Scientist: The target is a bacterial FeoA-like domain-containing protein, from a family associated with ferrous iron transport: MNPLTASILPLCQLPAGESGRIRELAGNPQFCQRVRELGFGESAVVRKIGGRGPFVCAVNGNRIALNHDAAMNIFVELLARRA

The starting design is a 94-residue minibinder: HHPPPPPPEVAVLFTDGETEEELEEFVYELIRLMMLLMEEAGGEHGHPRIKIKVVASDEQMRRFKRAVRRFIRRNGDEIPPEIVEALRRFLRSV

Co-folded model of the target and the binder:
Amino acid sequence: MNPLTASILPLCQLPAGESGRIRELAGNPQFCQRVRELGFGESAVVRKIGGRGPFVCAVNGNRIALNHDAAMNIFVELLARRA
Amino acid sequence: HHPPPPPPEVAVLFTDGETEEELEEFVYELIRLMMLLMEEAGGEHGHPRIKIKVVASDEQMRRFKRAVRRFIRRNGDEIPPEIVEALRRFLRSV
């Protein structure tokens, strides 16, 4: 009974206001390199701010807009809410 | 916690192949984000400097800057002057 895999979802599906920890970057190598340069590296925490396309996230104090294709290729583990 | 964080930064990540329509949508979203940041900071002072960072190929950067210039020409009087200044600073950067 391990819910860990049930908490992994693409960034486009992360609800607004929720946070996730980066687990996997899919897509071609150029995309992955660009994403890491913005701070979406392994173990980074991303908070979804909103948007329907472009999507808007916070990572390492920066706000980042991504299109739907980009958000489909970033996989996060949903984090419990924290104070 | 620690007091003075760096100024807020708004970034835009492009993939390959965005259409002209998509680039225009990114301009609208960028402006909306900047307005939200200004409202969050409004209690302090109609806030300062929003840094804009775009991660893109040279060609996509050129296309996006063109879309931004077009937006300012058509709609600049309808958005806050602080946002127009931030966009113009972005346009002047390399």

Where do they meet?

Colleague: The binder's first strand pairs with the target's strand at R63 to A65. Its first helix lies over target P54 and V56, and its second strand meets the target helix bearing R34 and L38. Every structure and binding outcome here is computed, not measured.

Scientist: The first trial is T to G at position 15, a loop residue that hydrogen-bonds to target N67. Is the binder improved?

Colleague: It appears not; predicted binding is unchanged. G15 bonds to N67 through its backbone, which may make the hydroxyl dispensable here. Binder L13 gains a backbone bond to N67, while binder D16 loses its salt bridge to target R34. The starting design remains the parent.

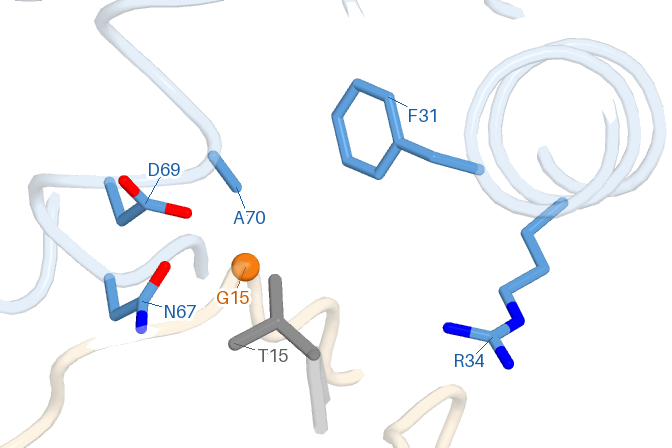
T to G at position 15 near target R34 and N67, with the old side chain gray, the new orange and target residues blue. Only one of the repeated predictions is pictured each time, with dashes for its possible hydrogen bonds; only those that persist from model to model count as bonds in the text.

Scientist: Take V to S at position 12 with F to K at 14, in the first strand. V12 grazes target A65, and F14's backbone bonds to target R34. Would this variant be preferred?

Colleague: No, the parent is predicted to bind better. The variant has no reliable placement. Losing two hydrophobic, strand-favoring residues may unsettle the pairing strand, but their effects can't be separated.

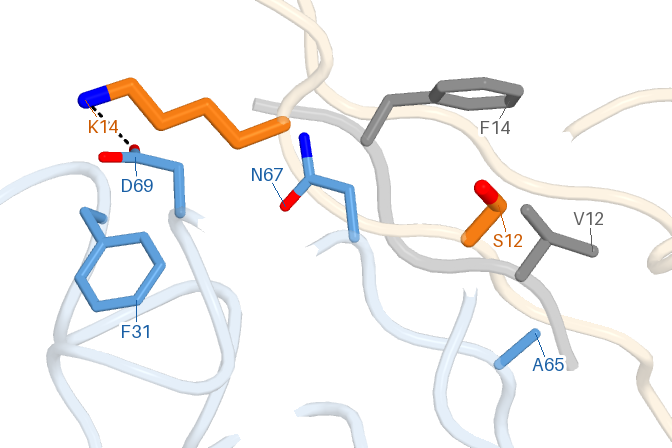
V to S at 12 and F to K at 14, with target F31, A65 and N67.

Scientist: Give me a call on F to A at position 14 with V to Q at 55: keep, cut, or indifferent? F14 has that backbone bond, and V55, in the second strand, rests against target R34 and L38.

Colleague: Cut; predicted binding worsens, and the docking becomes uncertain. Alanine may support the strand poorly, or polar glutamine may suit the target's leucine badly.

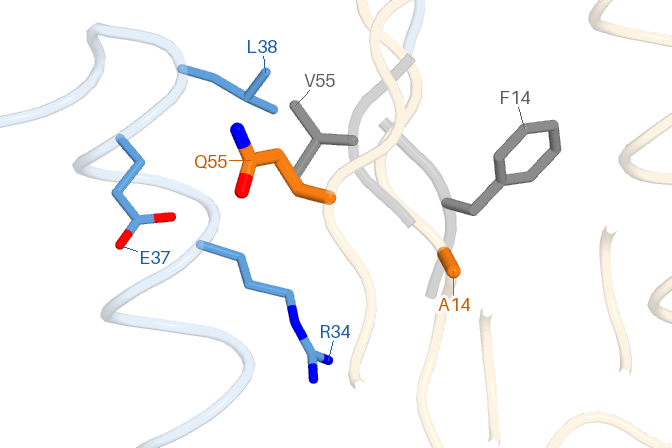
F to A at 14 and V to Q at 55, with target R34 and L38.

Scientist: In the first helix, E25 brushes target P54 and L33 sits against target V56. Do E to H at position 25 and L to F at 33 improve things?

Colleague: It appears not; modelled binding holds level. H25 makes no lasting contact, and F33 still covers V56, so there seems to be room for a ring without much reward.

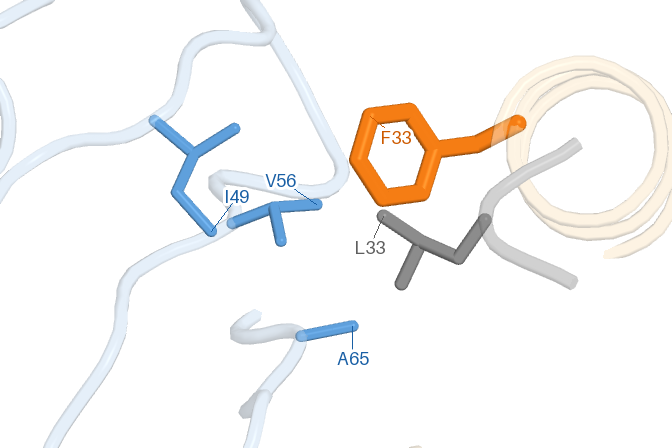
L to F at 33, with target I49, V56 and A65.

Scientist: Now pair L to F at position 33 with R to E at 32, a helix residue that only skims target G51. Would that be preferred?

Colleague: No, the prediction favors the parent, and the variant finds no dependable pose. Since F33 is tolerated in the previous trial, suspicion falls on the charge reversal, though the contacts don't explain it.

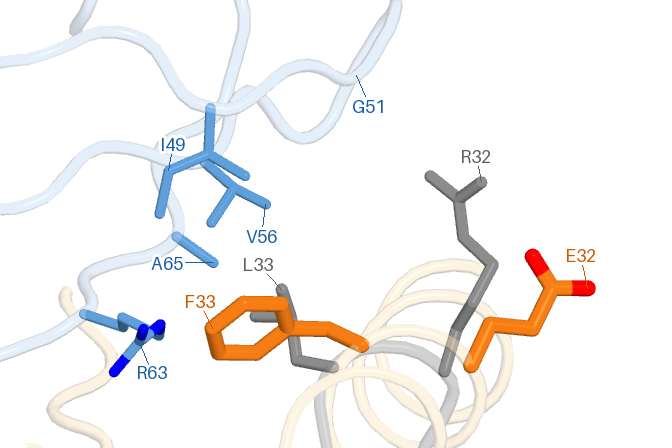
R to E at 32 and L to F at 33, overlaid on the parent's pose near target G51 and V56.

Scientist: What's your call on A to E at position 11 with D to Y at 16? A11 pairs its backbone with target R63 and A65 and touches I64. D16, in the loop, forms the salt bridge to target R34.

Colleague: Cut; computed binding worsens, with no trustworthy pose. Pressing a charge against I64 is a plausible cost, although the bulky tyrosine could contribute too.

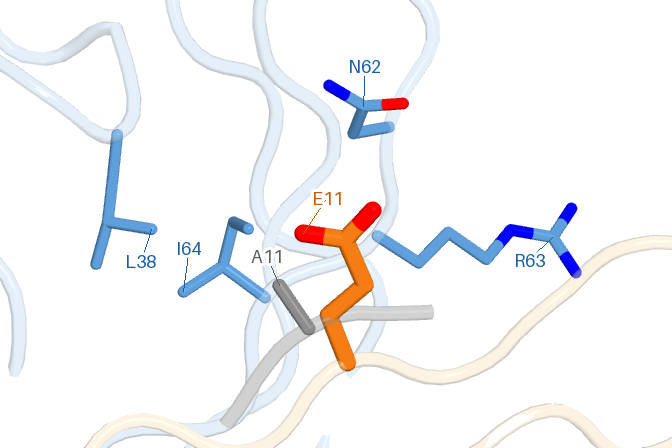
A to E at 11, with target L38, R63 and I64.

Scientist: Helix residue E29 leans on target P54. Is the binder improved by E to P at position 29?

Colleague: It appears not; nothing changes in predicted binding. P29 touches P54 too, suggesting that the charge is unnecessary. Proline often disrupts helices, but no penalty shows here.

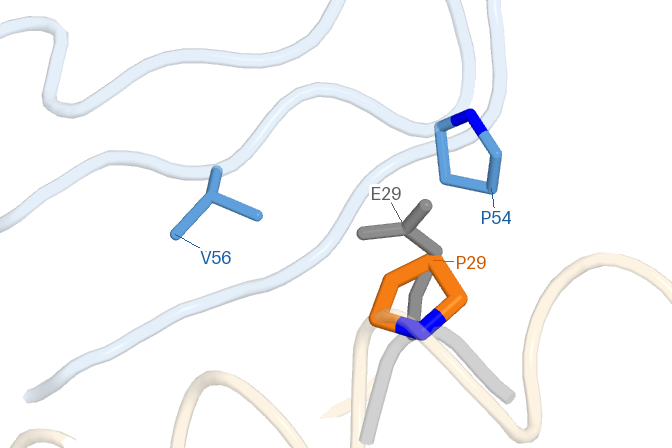
E to P at 29, with target P54 and V56.

Scientist: Farther along that helix, E40 forms a salt bridge with target R63. Would E to Q at position 40 beat the parent?

Colleague: No; neither is expected to bind better. Q40 hardly reaches R63, so the bridge seems to add little, perhaps because water competes for those charges.

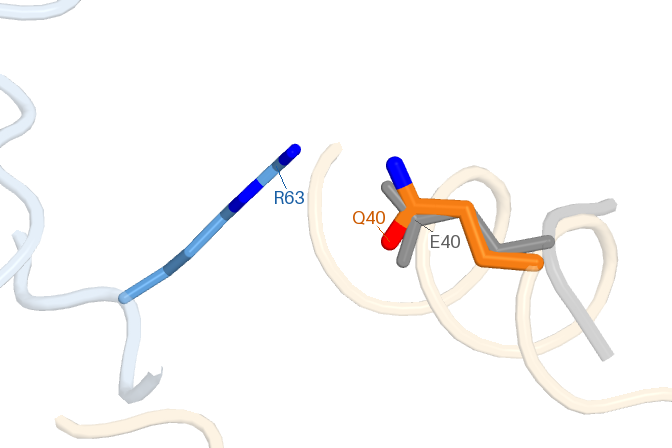
E to Q at 40 beside target R63, with the parent overlaid on the variant's pose.

Scientist: Give me a call on F to L at position 26 with L to K at 37, both in that helix. F26 nestles among target P54, A65, L66 and N67, while L37 lies against target R63.

Colleague: Cut; predicted binding worsens, and the placement is unreliable. Leucine may underfill the ring's space, and lysine may repel R63. Either could be responsible.

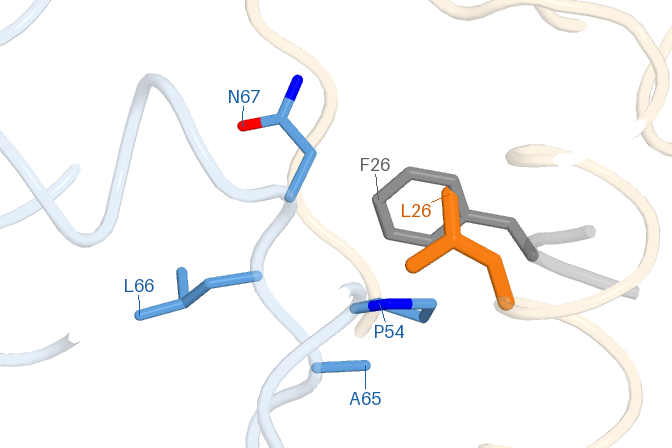
F to L at 26, with target P54, A65, L66 and N67.

Scientist: Loop residue E18 hydrogen-bonds to target N67, and V55 contacts target R34 and L38. Do E to L at position 18 and V to A at 55 improve the binder?

Colleague: It appears so; predicted binding improves, and this becomes the parent. L18 only brushes N67, while A55 keeps both neighbors. Binder A11 now reaches target L38, and binder L13 gains target V35 and a backbone bond to N67. Binder E9's backbone bond and D16's salt bridge disappear. A smaller residue at 55 may let the surfaces settle closer, but neither mutation is tested alone.

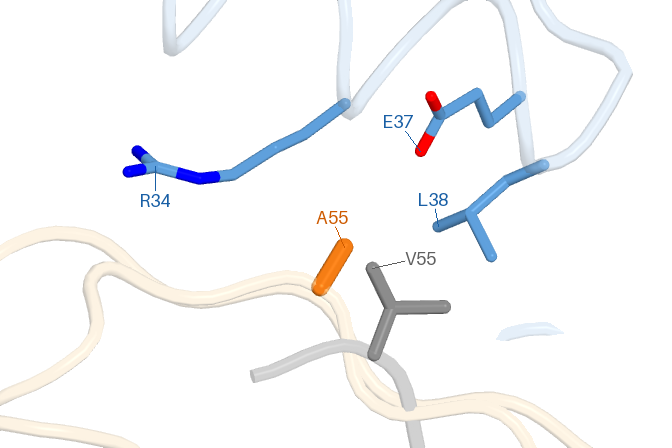
V to A at 55, with target R34, E37 and L38.

Scientist: In this parent, F14 rests on target N67, and E29 on target P54 and V56. Would F to L at position 14 with E to G at 29 be preferred?

Colleague: Yes, it is predicted to bind better, and both mutations carry forward. L14 retains N67, and G29 scarcely meets P54. Binder L13 trades target V35 for F31, and binder L37 takes over from L33 against target R63. Trimming bulk may ease the fit while leucine keeps position 14 hydrophobic, though the credit can't be divided.

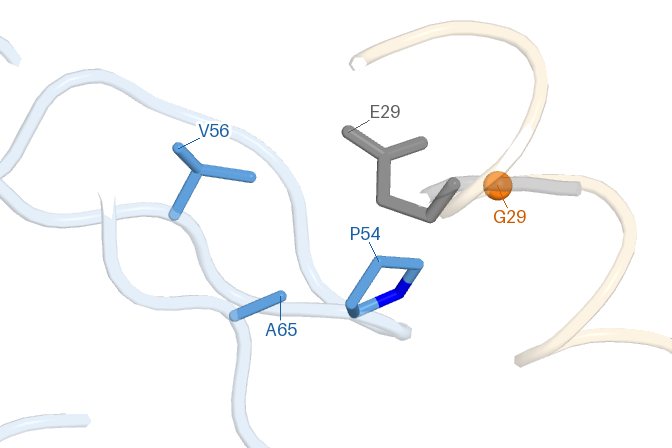
E to G at 29, with target P54, V56 and A65.

Scientist: Loop residue A56 lightly touches target R34. Keep, cut, or indifferent on A to I at position 56?

Colleague: Cut; modelled binding worsens. I56 makes no more of R34, and binder L13 even regains target V35, so the contacts leave the loss unexplained. A branched side chain may suit this loop poorly.

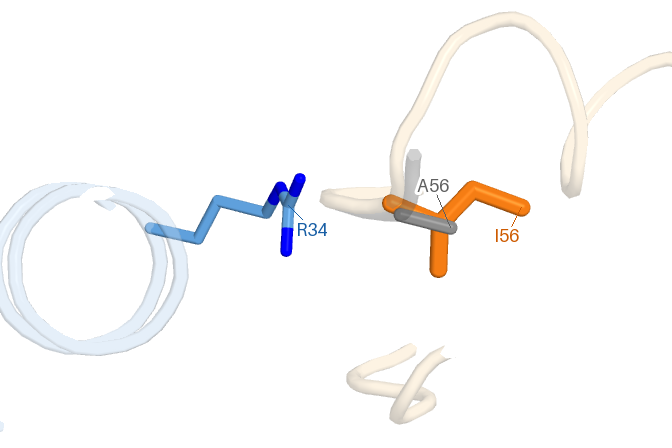
A to I at 56, beside target R34.

Scientist: Is the binder improved by L to I at position 14 with A to P at 56? L14 lies on target N67, and A56 has that light touch with target R34.

Colleague: It appears not; predicted binding worsens. I14 keeps N67, but P56 has no stable contact, and binder K53 and A55 both lose target L38. Proline may distort the end of the second strand, though isoleucine isn't cleared.

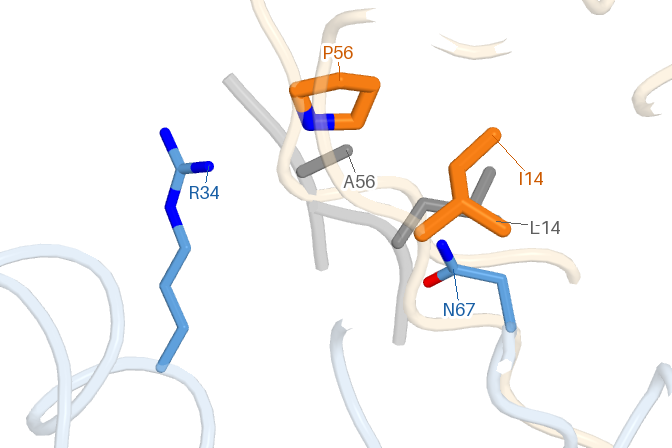
L to I at 14 and A to P at 56, with target R34 and N67.

Scientist: Would F to W at position 26 with L to V at 33 be preferred? F26 fills the space by target P54 and A65 to N67, and L33 covers target V56.

Colleague: No, the parent is predicted to bind far better, and the variant has no convincing pose. Tryptophan may overfill that space, while valine is shorter and less suited to a helix. Both trials replacing F26 fare poorly, but each includes another mutation.

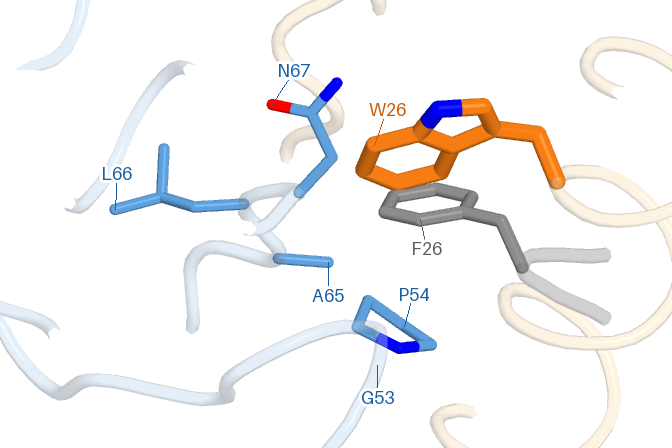
F to W at 26, with target P54, A65, L66 and N67.

Scientist: Give me a call on D to G at position 16. In the current parent, this loop residue has no consistent target contact.

Colleague: Keep; predicted binding improves, giving a new parent. G16 just grazes target N67 and D69. Binder L13 shifts from target L38 and A70 toward V35, F40 and I64. Glycine may let the loop turn more easily and reseat the strand, or it may relieve repulsion from D69.

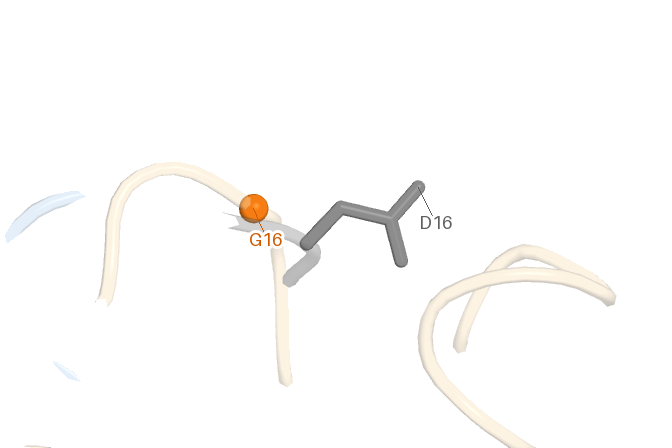
D to G at 16, with no target residue close enough to be drawn.

Scientist: Consider E to P at position 9 with L to I at 13, in the first strand. E9 skims target N62 and R63. L13 sits among target F31, V35, F40, I64 and L66, with backbone bonds to A65 and N67. Is the binder improved?

Colleague: It appears not; predicted binding is far worse. P9 makes the same light contacts. I13 keeps the backbone bonds but loses F40, and binder D58 loses its hydrogen bonds to target Q30. Isoleucine branches nearer the backbone and may fit the pocket less well, though proline could also disturb the strand.

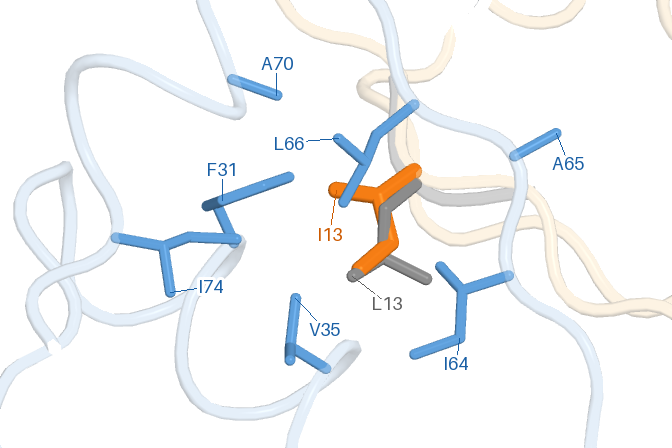
L to I at 13, with target F31, V35, I64 and L66.

Scientist: Which design is best overall?

Colleague: The one with L14, G16, L18, G29 and A55. It has a confidently modelled interface and is predicted to bind far better than the start: HHPPPPPPEVAVLLTGGLTEEELEEFVYGLIRLMMLLMEEAGGEHGHPRIKIKVAASDEQMRRFKRAVRRFIRRNGDEIPPEIVEALRRFLRSV

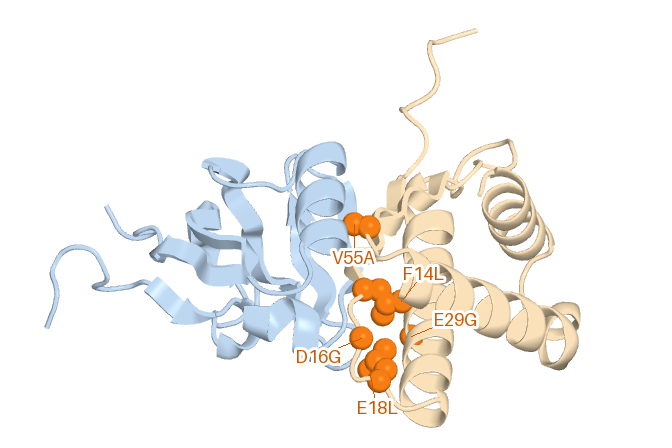
The final complex, with the target pale blue, the binder pale orange and changed side chains as orange spheres.

Scientist: So what does this target want from a binder?

Colleague: The predictions favor a strand whose A11 and L13 pair with the backbone of target R63, A65 and N67, with leucine filling the hydrophobic pocket around target F31, V35 and F40. Binder F26 supplies a ring beside target P54, and hydrophobic L33 and L37 cover target V56 and R63. Binder T15 hydrogen-bonds around target N67 and D69, while binder D58 engages target Q30 and R34.

They also favor leucine at binder positions 14 and 18 and small residues at 16, 29, 55 and 56, although only 16 and 56 have single mutations supporting that. The starting salt bridges from binder D16 and E40 appear dispensable. Avoid isoleucine at binder position 56 and, on the weaker evidence of paired mutations, new charges at 11, 14 or 37, glutamate at 32, proline at 9 or 56, and replacing L13 or F26.